Side-chain replacements in a minibinder against a bacterial HD domain protein

The target, a bacterial HD domain-containing protein: MNNTIKNSILSVPFLKSLFFIQNEWHQHGVFLHTLRVTYYTIKAKDFTLIPAALLHDIGKPFSAFKKDENDIKYGEYSFTDHEEVSYQIIKNWPFMSEYTKNIVRYHYLIRDIKKSKKENYKRYEVKKAIWESLSDEMHEELERFLLYDDLGKGKKRR

The starting minibinder, 93 residues long: GLLVLFFVILDLSDNITEDEIFDALQEASKEVAEEMFAAKSVEDVDKAYDKVLKKAAKKLGKKGNGSKITMNFVVIDENGKMTPGTISIDLDN

This is the structural model for those sequences.
């Protein structure tokens, strides 16, 4: 089977993942979360971020796994490093700007830094170094995107 | 198979929230999921999403009246060809 972006995008696991129940912080599955993020980005008339909103979580179907007992207990999934998988899917697409690729690749970075500082200091150091390598302008863009990503989560599920 | 990228535009009446619309869309989408998996053409996708909108409208009942949901999508086929589409429903139960 061809392993281009078509194969990874059109697979049965990807289609089924559209309805995965995510985690306690997401009201909806992966598909509807993306729909909500895009909706709020459009509502804000933030046109430069619309492509990233559409694509930021496209890697989640291929990142999904049961991490711990809570995932099993609540019928949820974890998506560690999904943003890198999203980037790998889109990085060679025609017409894909470096700006959009960077937003997609780093859209979880702020959360990853906060979480890893408490839970995994080695990961924190790596992620902080990546953040420090990005321009001040990219920092502002990522903070703005995070607002929309948070709006897409809706109410806490439990 | 097909890849579908989509976004919505909502024109909400005073009686309903975005969260209620998205909840209805989620539940309707679950009911149509097998048809979406079986889609082999742009027409199949269009038909499936029309069902999603109609089912969501039914789930919202009279509470949704006066609102409009527009679903815009791009279907990407195995060769990378992109075909845009749009479907709307005026909620009028």
């Amino acid at each position: 089977m061809n392993n281009t972006i078509k194969n990874s995008i059109l697979s049965v696991p990807f289609l089924k993942s559209l309805f995965f129940i995510q985690n306690e912080w997401h009201q909806h599955g992966v598909f509807l979360h993306t729909l909500r993020v895009t909706y709020y980005t459009i509502k804000a008339k933030d046109f430069t971020l619309i492509p990233a909103a559409l694509l930021h979580d496209i890697g989640k179907p291929f990142s999904a796994f049961k991490k711990d007992e809570n995932d099993i207990k609540y019928g949820e999934y974890s998506f560690t490093d999904h943003e890198e998988v999203s980037y790998q899917i889109i990085k060679n697409w025609p017409f894909m700007s470096e700006y959009t690729k960077n937003i997609v690749r780093y859209h979880y970075l702020i959360r990853d830094i906060k979480k890893s500082k408490k839970e995994n200091y080695k990961r924190y150091e790596v992620k902080k170094a990546i953040w420090e390598s990005l321009s001040d302008e990219m920092h502002e863009e990522l903070e703005r995107f995070l607002l929309y990503d948070d709006l897409g989560k809706g109410k806490k599920r439990r | 198979g097909l890849l579908v990228l989509f976004f919505v535009i909502l024109d909400l009446s005073d009686n309903i929230t975005e969260d209620e619309i998205f909840d209805a869309l989620q539940e309707a989408s679950k009911e149509v999921a097998e048809e979406m998996f079986a889609a082999k053409s742009v027409e199949d996708v269009d038909k499936a999403y029309d069902k999603v909108l109609k089912k969501a409208a039914k789930k919202l009942g009279k509470k949704g009246n006066g609102s409009k949901i527009t679903m815009n999508f791009v279907v990407i086929d195995e060769n990378g060809k992109m075909t845009p589409g749009t479907i709307s429903i005026d909620l009028d139960n």

The site is mostly helical. The binder's first strand lies against a largely hydrophobic surface that includes target Phe31, Leu35, Tyr39 and Ile42, while its first helix runs from target Lys43 and Arg36 past His28 to Phe19. All structures and outcomes here are computed rather than measured, reflecting how a structure prediction model rates each mutant's interface. Each mutant is made from the best design so far, called the parent sequence, and compared with it.

Problem 1. Binder Gln26, in the first helix, rests against target His28 and Leu32. What does aspartate in place of Gln26 do?

Solution. The mutant far outperforms the starting design in silico and becomes the parent sequence. Asp26 touches the same two residues, so the contacts alone do not explain the gain. A short, acidic side chain may suit the neighbouring histidine.

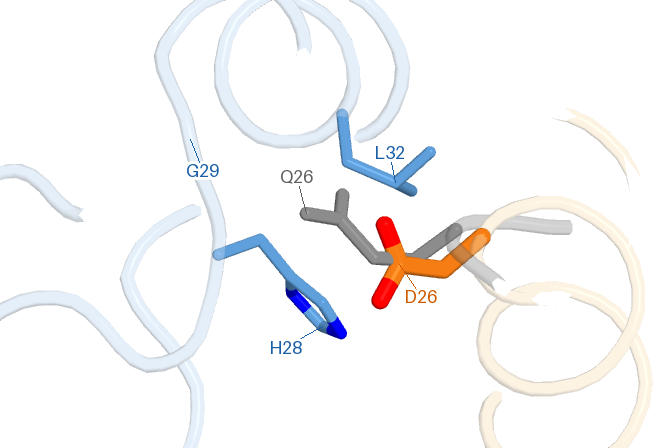
Aspartate (orange) in place of binder Gln26 (gray), with target His28, Gly29 and Leu32 (blue). The close-ups each come from a single predicted structure, whose polar contacts are dashed; the text follows the consensus of the predictions, so the two can differ.

Problem 2. In the first helix, binder Glu18 touches and hydrogen-bonds to target Tyr39 and forms a salt bridge with target Lys43. How does alanine in place of Glu18 fare?

Solution. It comes out far behind in the prediction, with no reliable placement on the target. Alanine can make neither polar interaction, which probably accounts for the loss.

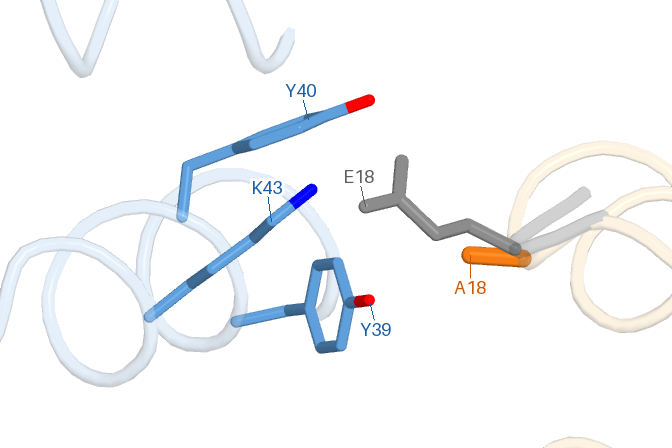
Alanine in place of binder Glu18, with target Tyr39, Tyr40 and Lys43.

Problem 3. Binder Phe37, in the first helix, contacts target Leu15, Lys16 and Phe19; binder Val52, in the second, has no consistent contact. What follows from methionine in place of both?

Solution. The pair is predicted to be strongly deleterious, and the binder's position becomes uncertain. Lost aromatic packing is a plausible cause, but this mutant cannot separate the two replacements.

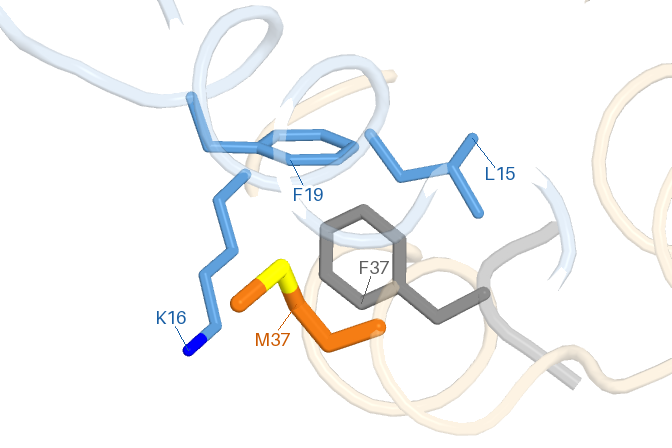
Methionine in place of binder Phe37, with target Leu15, Lys16 and Phe19.

Problem 4. Binder Asp26 touches target His28 and Leu32, and binder Ile76, in the second strand, touches target Trp93. What about proline in place of Asp26 with alanine in place of Ile76?

Solution. This mutant is far inferior by the score and yields no dependable complex. Proline may distort the helix, and alanine may remove useful packing; either could be responsible.

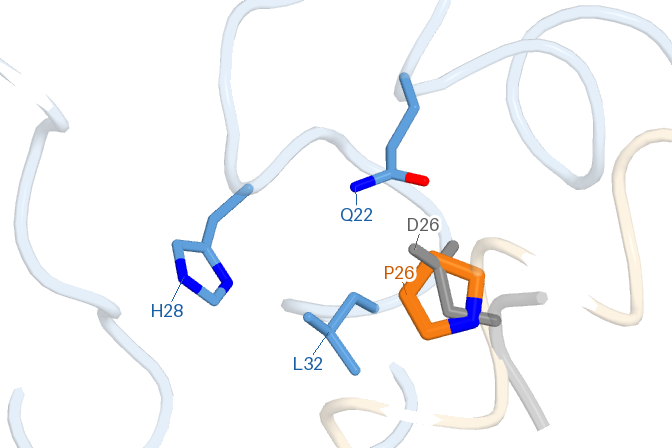
Proline in place of binder Asp26, with target Gln22, His28 and Leu32.

Problem 5. What is the effect of tyrosine in place of binder Glu18, the partner of target Tyr39 and Lys43?

Solution. By the model, the mutant is much less likely to bind, and its placement is unresolved. Tyrosine can hydrogen-bond, but it lacks the negative charge that the lysine presumably favors.

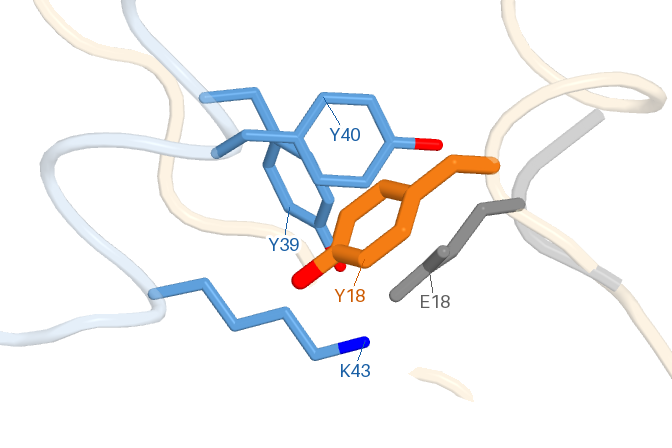
Tyrosine in place of binder Glu18, overlaid on the parent's pose, with target Tyr39, Tyr40 and Lys43.

Problem 6. Asparagine in place of binder Glu18 offers target Tyr39 and Lys43 an amide. How does it compare?

Solution. It underperforms badly in silico, without a convincing docked position. Polarity alone seems insufficient, since asparagine has neither glutamate's reach nor its charge.

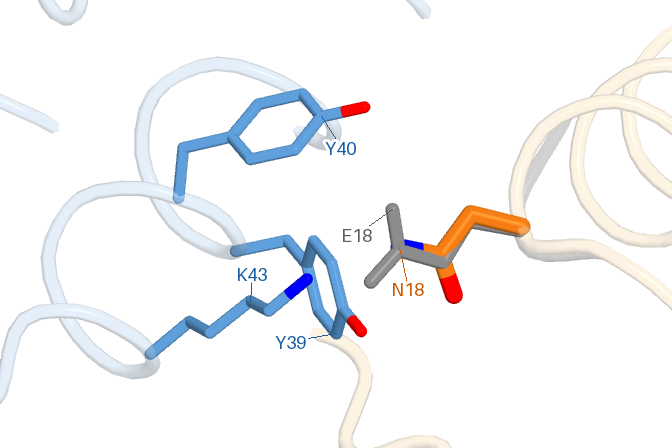
Asparagine in place of binder Glu18, overlaid on the parent's pose, with target Tyr39, Tyr40 and Lys43.

Problem 7. Binder Phe22, in the first helix, nestles among target Leu32, Leu35, Arg36 and Tyr39. What happens with valine in place of Phe22?

Solution. The prediction puts the mutant far behind and cannot place it reliably. Valine is probably too small to span these residues, and it is also less suited to a helix.

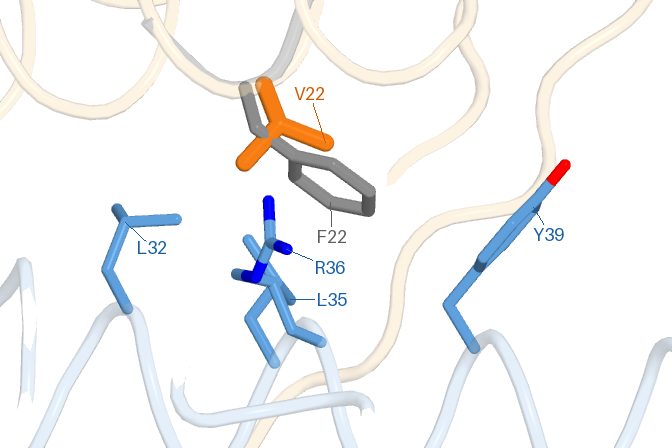
Valine in place of binder Phe22, overlaid on the parent's pose, with target Leu32, Leu35, Arg36 and Tyr39.

Problem 8. Binder Leu10, in the first strand, leans on target Tyr39. How does valine in place of Leu10 fare?

Solution. Although conservative, the replacement is predicted to be strongly deleterious, leaving the binding mode uncertain. The shorter side chain may fail to reach the tyrosine.

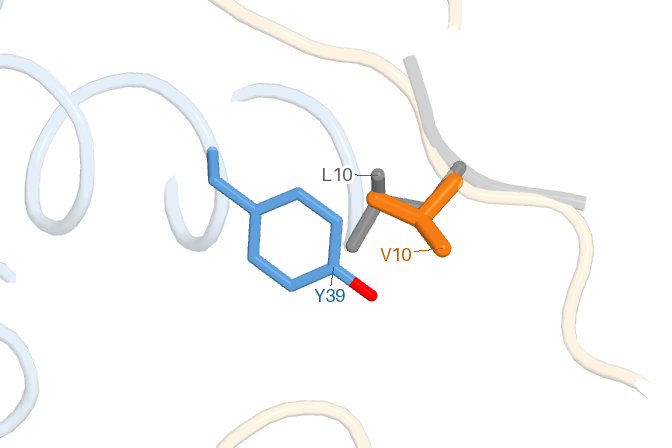
Valine in place of binder Leu10, with target Tyr39.

Problem 9. Binder Val52 makes no lasting contact with the target. What does methionine in place of Val52 do alone?

Solution. The mutant is superior by the score and becomes the parent sequence. Met52 reaches target Phe31, probably extending the hydrophobic interface. Binder Val4, Phe6 and Glu18 also gain packing against target Leu15, Thr34 and Lys43, respectively. This points to the Phe37 replacement as the likely liability in Problem 3.

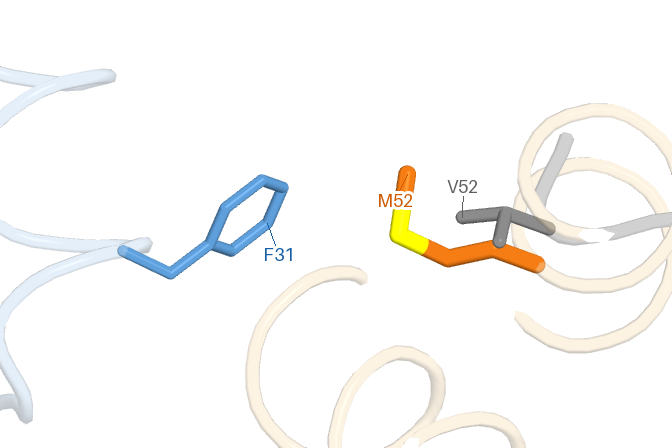
Methionine in place of binder Val52, with target Phe31.

Problem 10. Binder Glu18 still engages target Tyr39 and Lys43, while binder Asp26, beside target Leu32, now hydrogen-bonds to target His28. What comes of methionine in place of Glu18 with serine in place of Asp26?

Solution. The mutant is much less likely to bind, by the model, and no trustworthy arrangement emerges. Losing the salt bridge could suffice, given the other position 18 mutants, so serine's share is unknown.

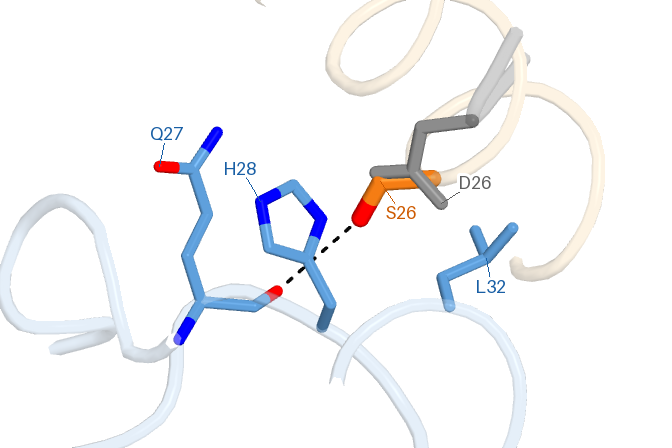
Serine in place of binder Asp26, with target Gln27, His28 and Leu32.

Problem 11. Binder Asp19, in the first helix, forms a salt bridge with target Arg36, and binder Asp26 meets target His28 and Leu32. What about histidine in place of Asp19 with phenylalanine in place of Asp26?

Solution. Together they underperform by a wide margin in silico. His19 only grazes target Arg36 and Tyr40, and Phe26 keeps the packing without the hydrogen bond. Binder Glu18 also switches its hydrogen bond from target Tyr39 to Tyr40. Losing either acid may contribute.

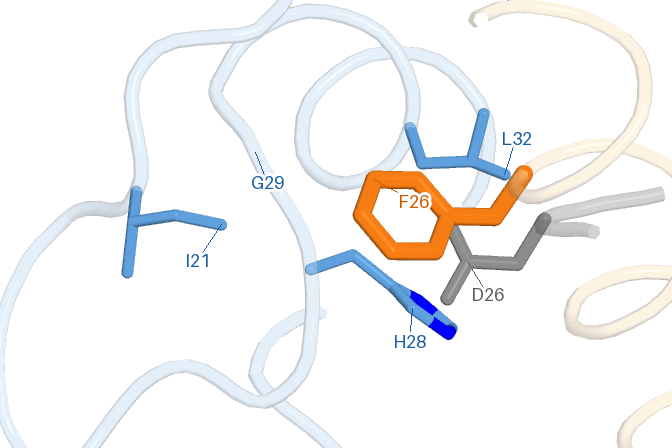
Phenylalanine in place of binder Asp26, with target Ile21, His28, Gly29 and Leu32.

Problem 12. Binder Phe6, in the first strand, contacts target Leu18, Phe31, Thr34 and Leu35. How does glycine in place of Phe6 compare?

Solution. It is far inferior by the score. Gly6 scarcely meets target Leu35 and Leu54, the binder shifts, and its Leu3, Val4 and Phe7 lose some packing. Glycine's flexibility may unsettle the strand, so the missing ring need not be the cause.

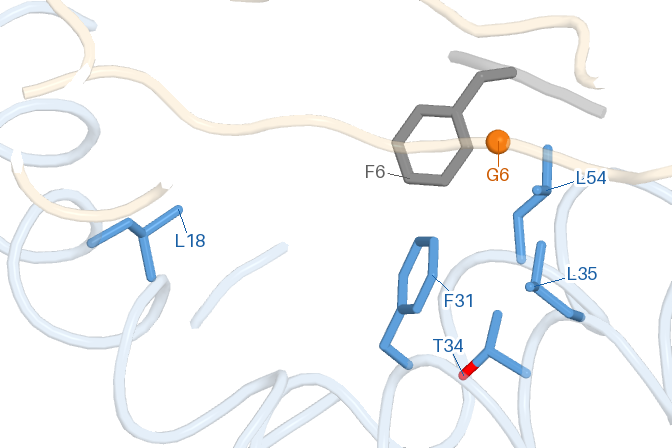
Glycine in place of binder Phe6, with target Leu18, Phe31, Thr34, Leu35 and Leu54.

Problem 13. Next along the strand, binder Phe7 sits against target Ile42 and Leu54. What does histidine in place of Phe7 do?

Solution. The mutant comes out behind in the prediction. His7 touches target Thr38 and Ile42 but loses Leu54. A polar ring probably suits this hydrophobic patch less well.

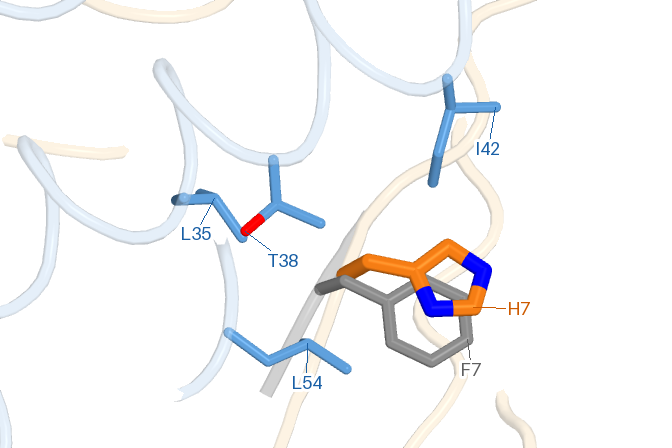
Histidine in place of binder Phe7, with target Leu35, Thr38, Ile42 and Leu54.

Problem 14. Binder Ala39, in a loop, brushes target Leu15. What follows from glycine in place of Ala39?

Solution. The replacement is predicted to be neutral and is not kept. Gly39 has no persistent target contact, suggesting that the methyl group contributes little.

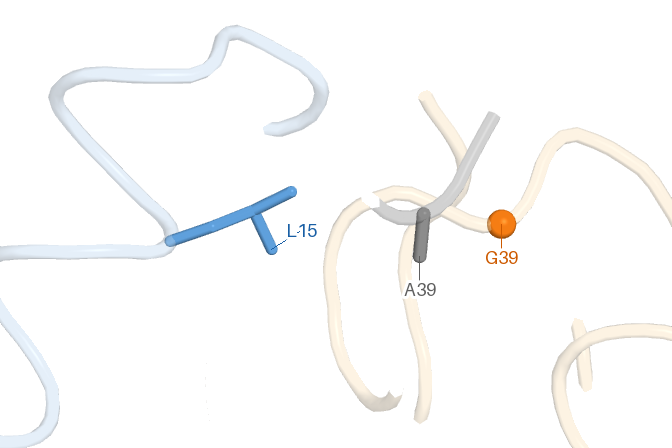
Glycine in place of binder Ala39, with target Leu15.

Problem 15. Binder Asp26 touches target Leu32 and hydrogen-bonds to target His28. How does methionine in place of Asp26 fare?

Solution. It underperforms the parent sequence in silico. Met26 retains the leucine contact but loses the histidine, supporting the inference that a short acid fits here.

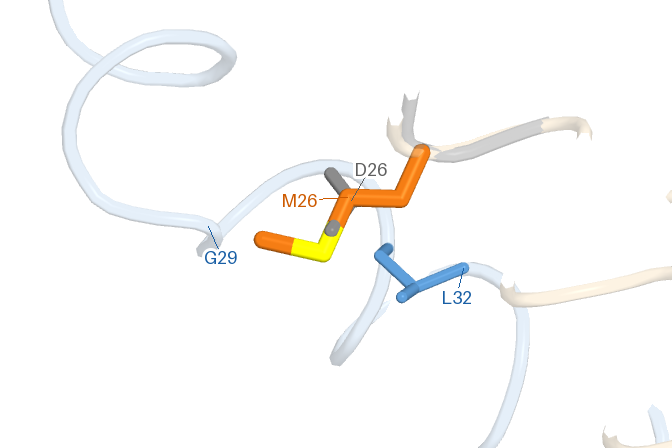
Methionine in place of binder Asp26, with the parent overlaid on the new pose, beside target Gly29 and Leu32.

Problem 16. Binder Phe6 contacts target Leu18, Phe31, Thr34 and Leu35, while binder Lys40, in a loop, has no regular target partner. What results from serine in place of Phe6 with proline in place of Lys40?

Solution. The mutant comes out ahead in the prediction, and both replacements are kept. Ser6 only skims target Leu35 and Leu54, and Pro40 makes no stable contact. Elsewhere, binder Glu18 adds a hydrogen bond to target Tyr40, and binder Ala33 meets target Phe20. Proline may stiffen the loop, and serine may preserve the strand better than glycine, but neither replacement can be credited alone.

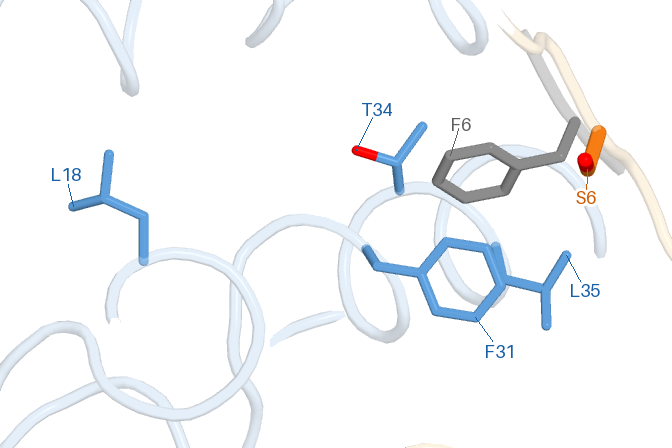
Serine in place of binder Phe6, with target Leu18, Phe31, Thr34 and Leu35.

Problem 17. Binder Phe22 now lies against target Leu32, Arg36 and Tyr39. What does valine in place of Phe22 do in this parent sequence?

Solution. Again it is predicted to be strongly deleterious, with no reliable bound arrangement. The large ring appears necessary in both backgrounds.

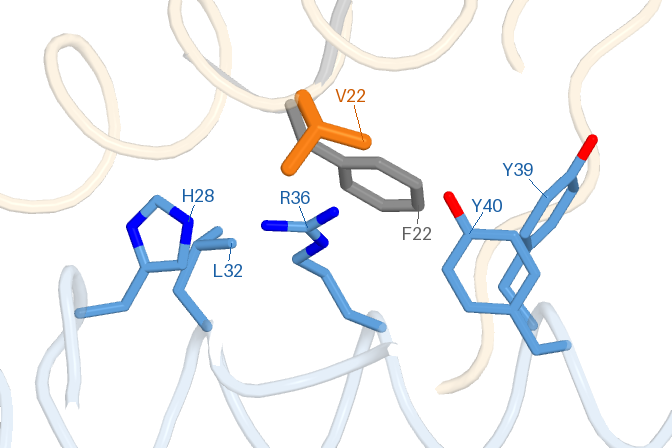
Valine in place of binder Phe22, overlaid on the parent's pose, with target His28, Leu32, Arg36, Tyr39 and Tyr40.

The best design overall carries Ser6, Asp26, Pro40 and Met52. Its interface is confidently predicted, and it far outperforms the start in silico.

Its sequence: GLLVLSFVILDLSDNITEDEIFDALDEASKEVAEEMFAAPSVEDVDKAYDKMLKKAAKKLGKKGNGSKITMNFVVIDENGKMTPGTISIDLDN

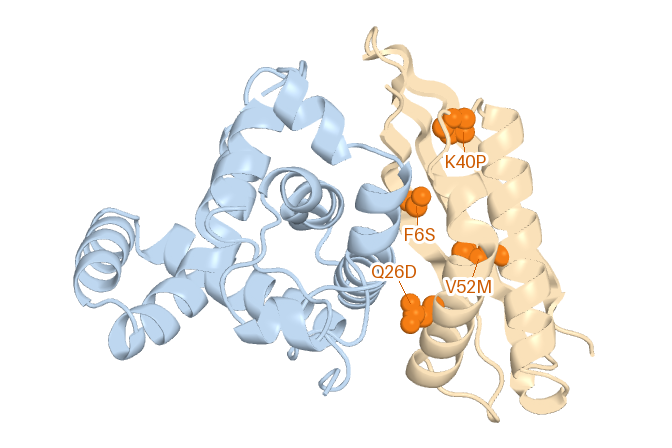
The final complex, with the target pale blue, the binder pale orange and side chains that differ from the start as orange spheres.

The predictions favor a binder that surrounds target Tyr39 with leucine at position 10, phenylalanine at 22 and glutamate at 18, the last also pairing with target Lys43. They favor aspartate at 26 beside target His28 and a hydrophobic ring at 7 against target Ile42. Aspartate at 19, facing target Arg36, and phenylalanine at 37, facing target Lys16 and Phe19, look worth keeping, though that evidence comes from double mutants. Methionine at 52 is predicted to be beneficial, although its contact with target Phe31 is not evident in the final complex. Binder position 6 can do without a ring, at least as serine alongside Pro40. By the model, the things to avoid are an uncharged residue at 18, shortening 10 or 22 to valine, glutamine or methionine at 26, histidine at 7 and glycine at 6.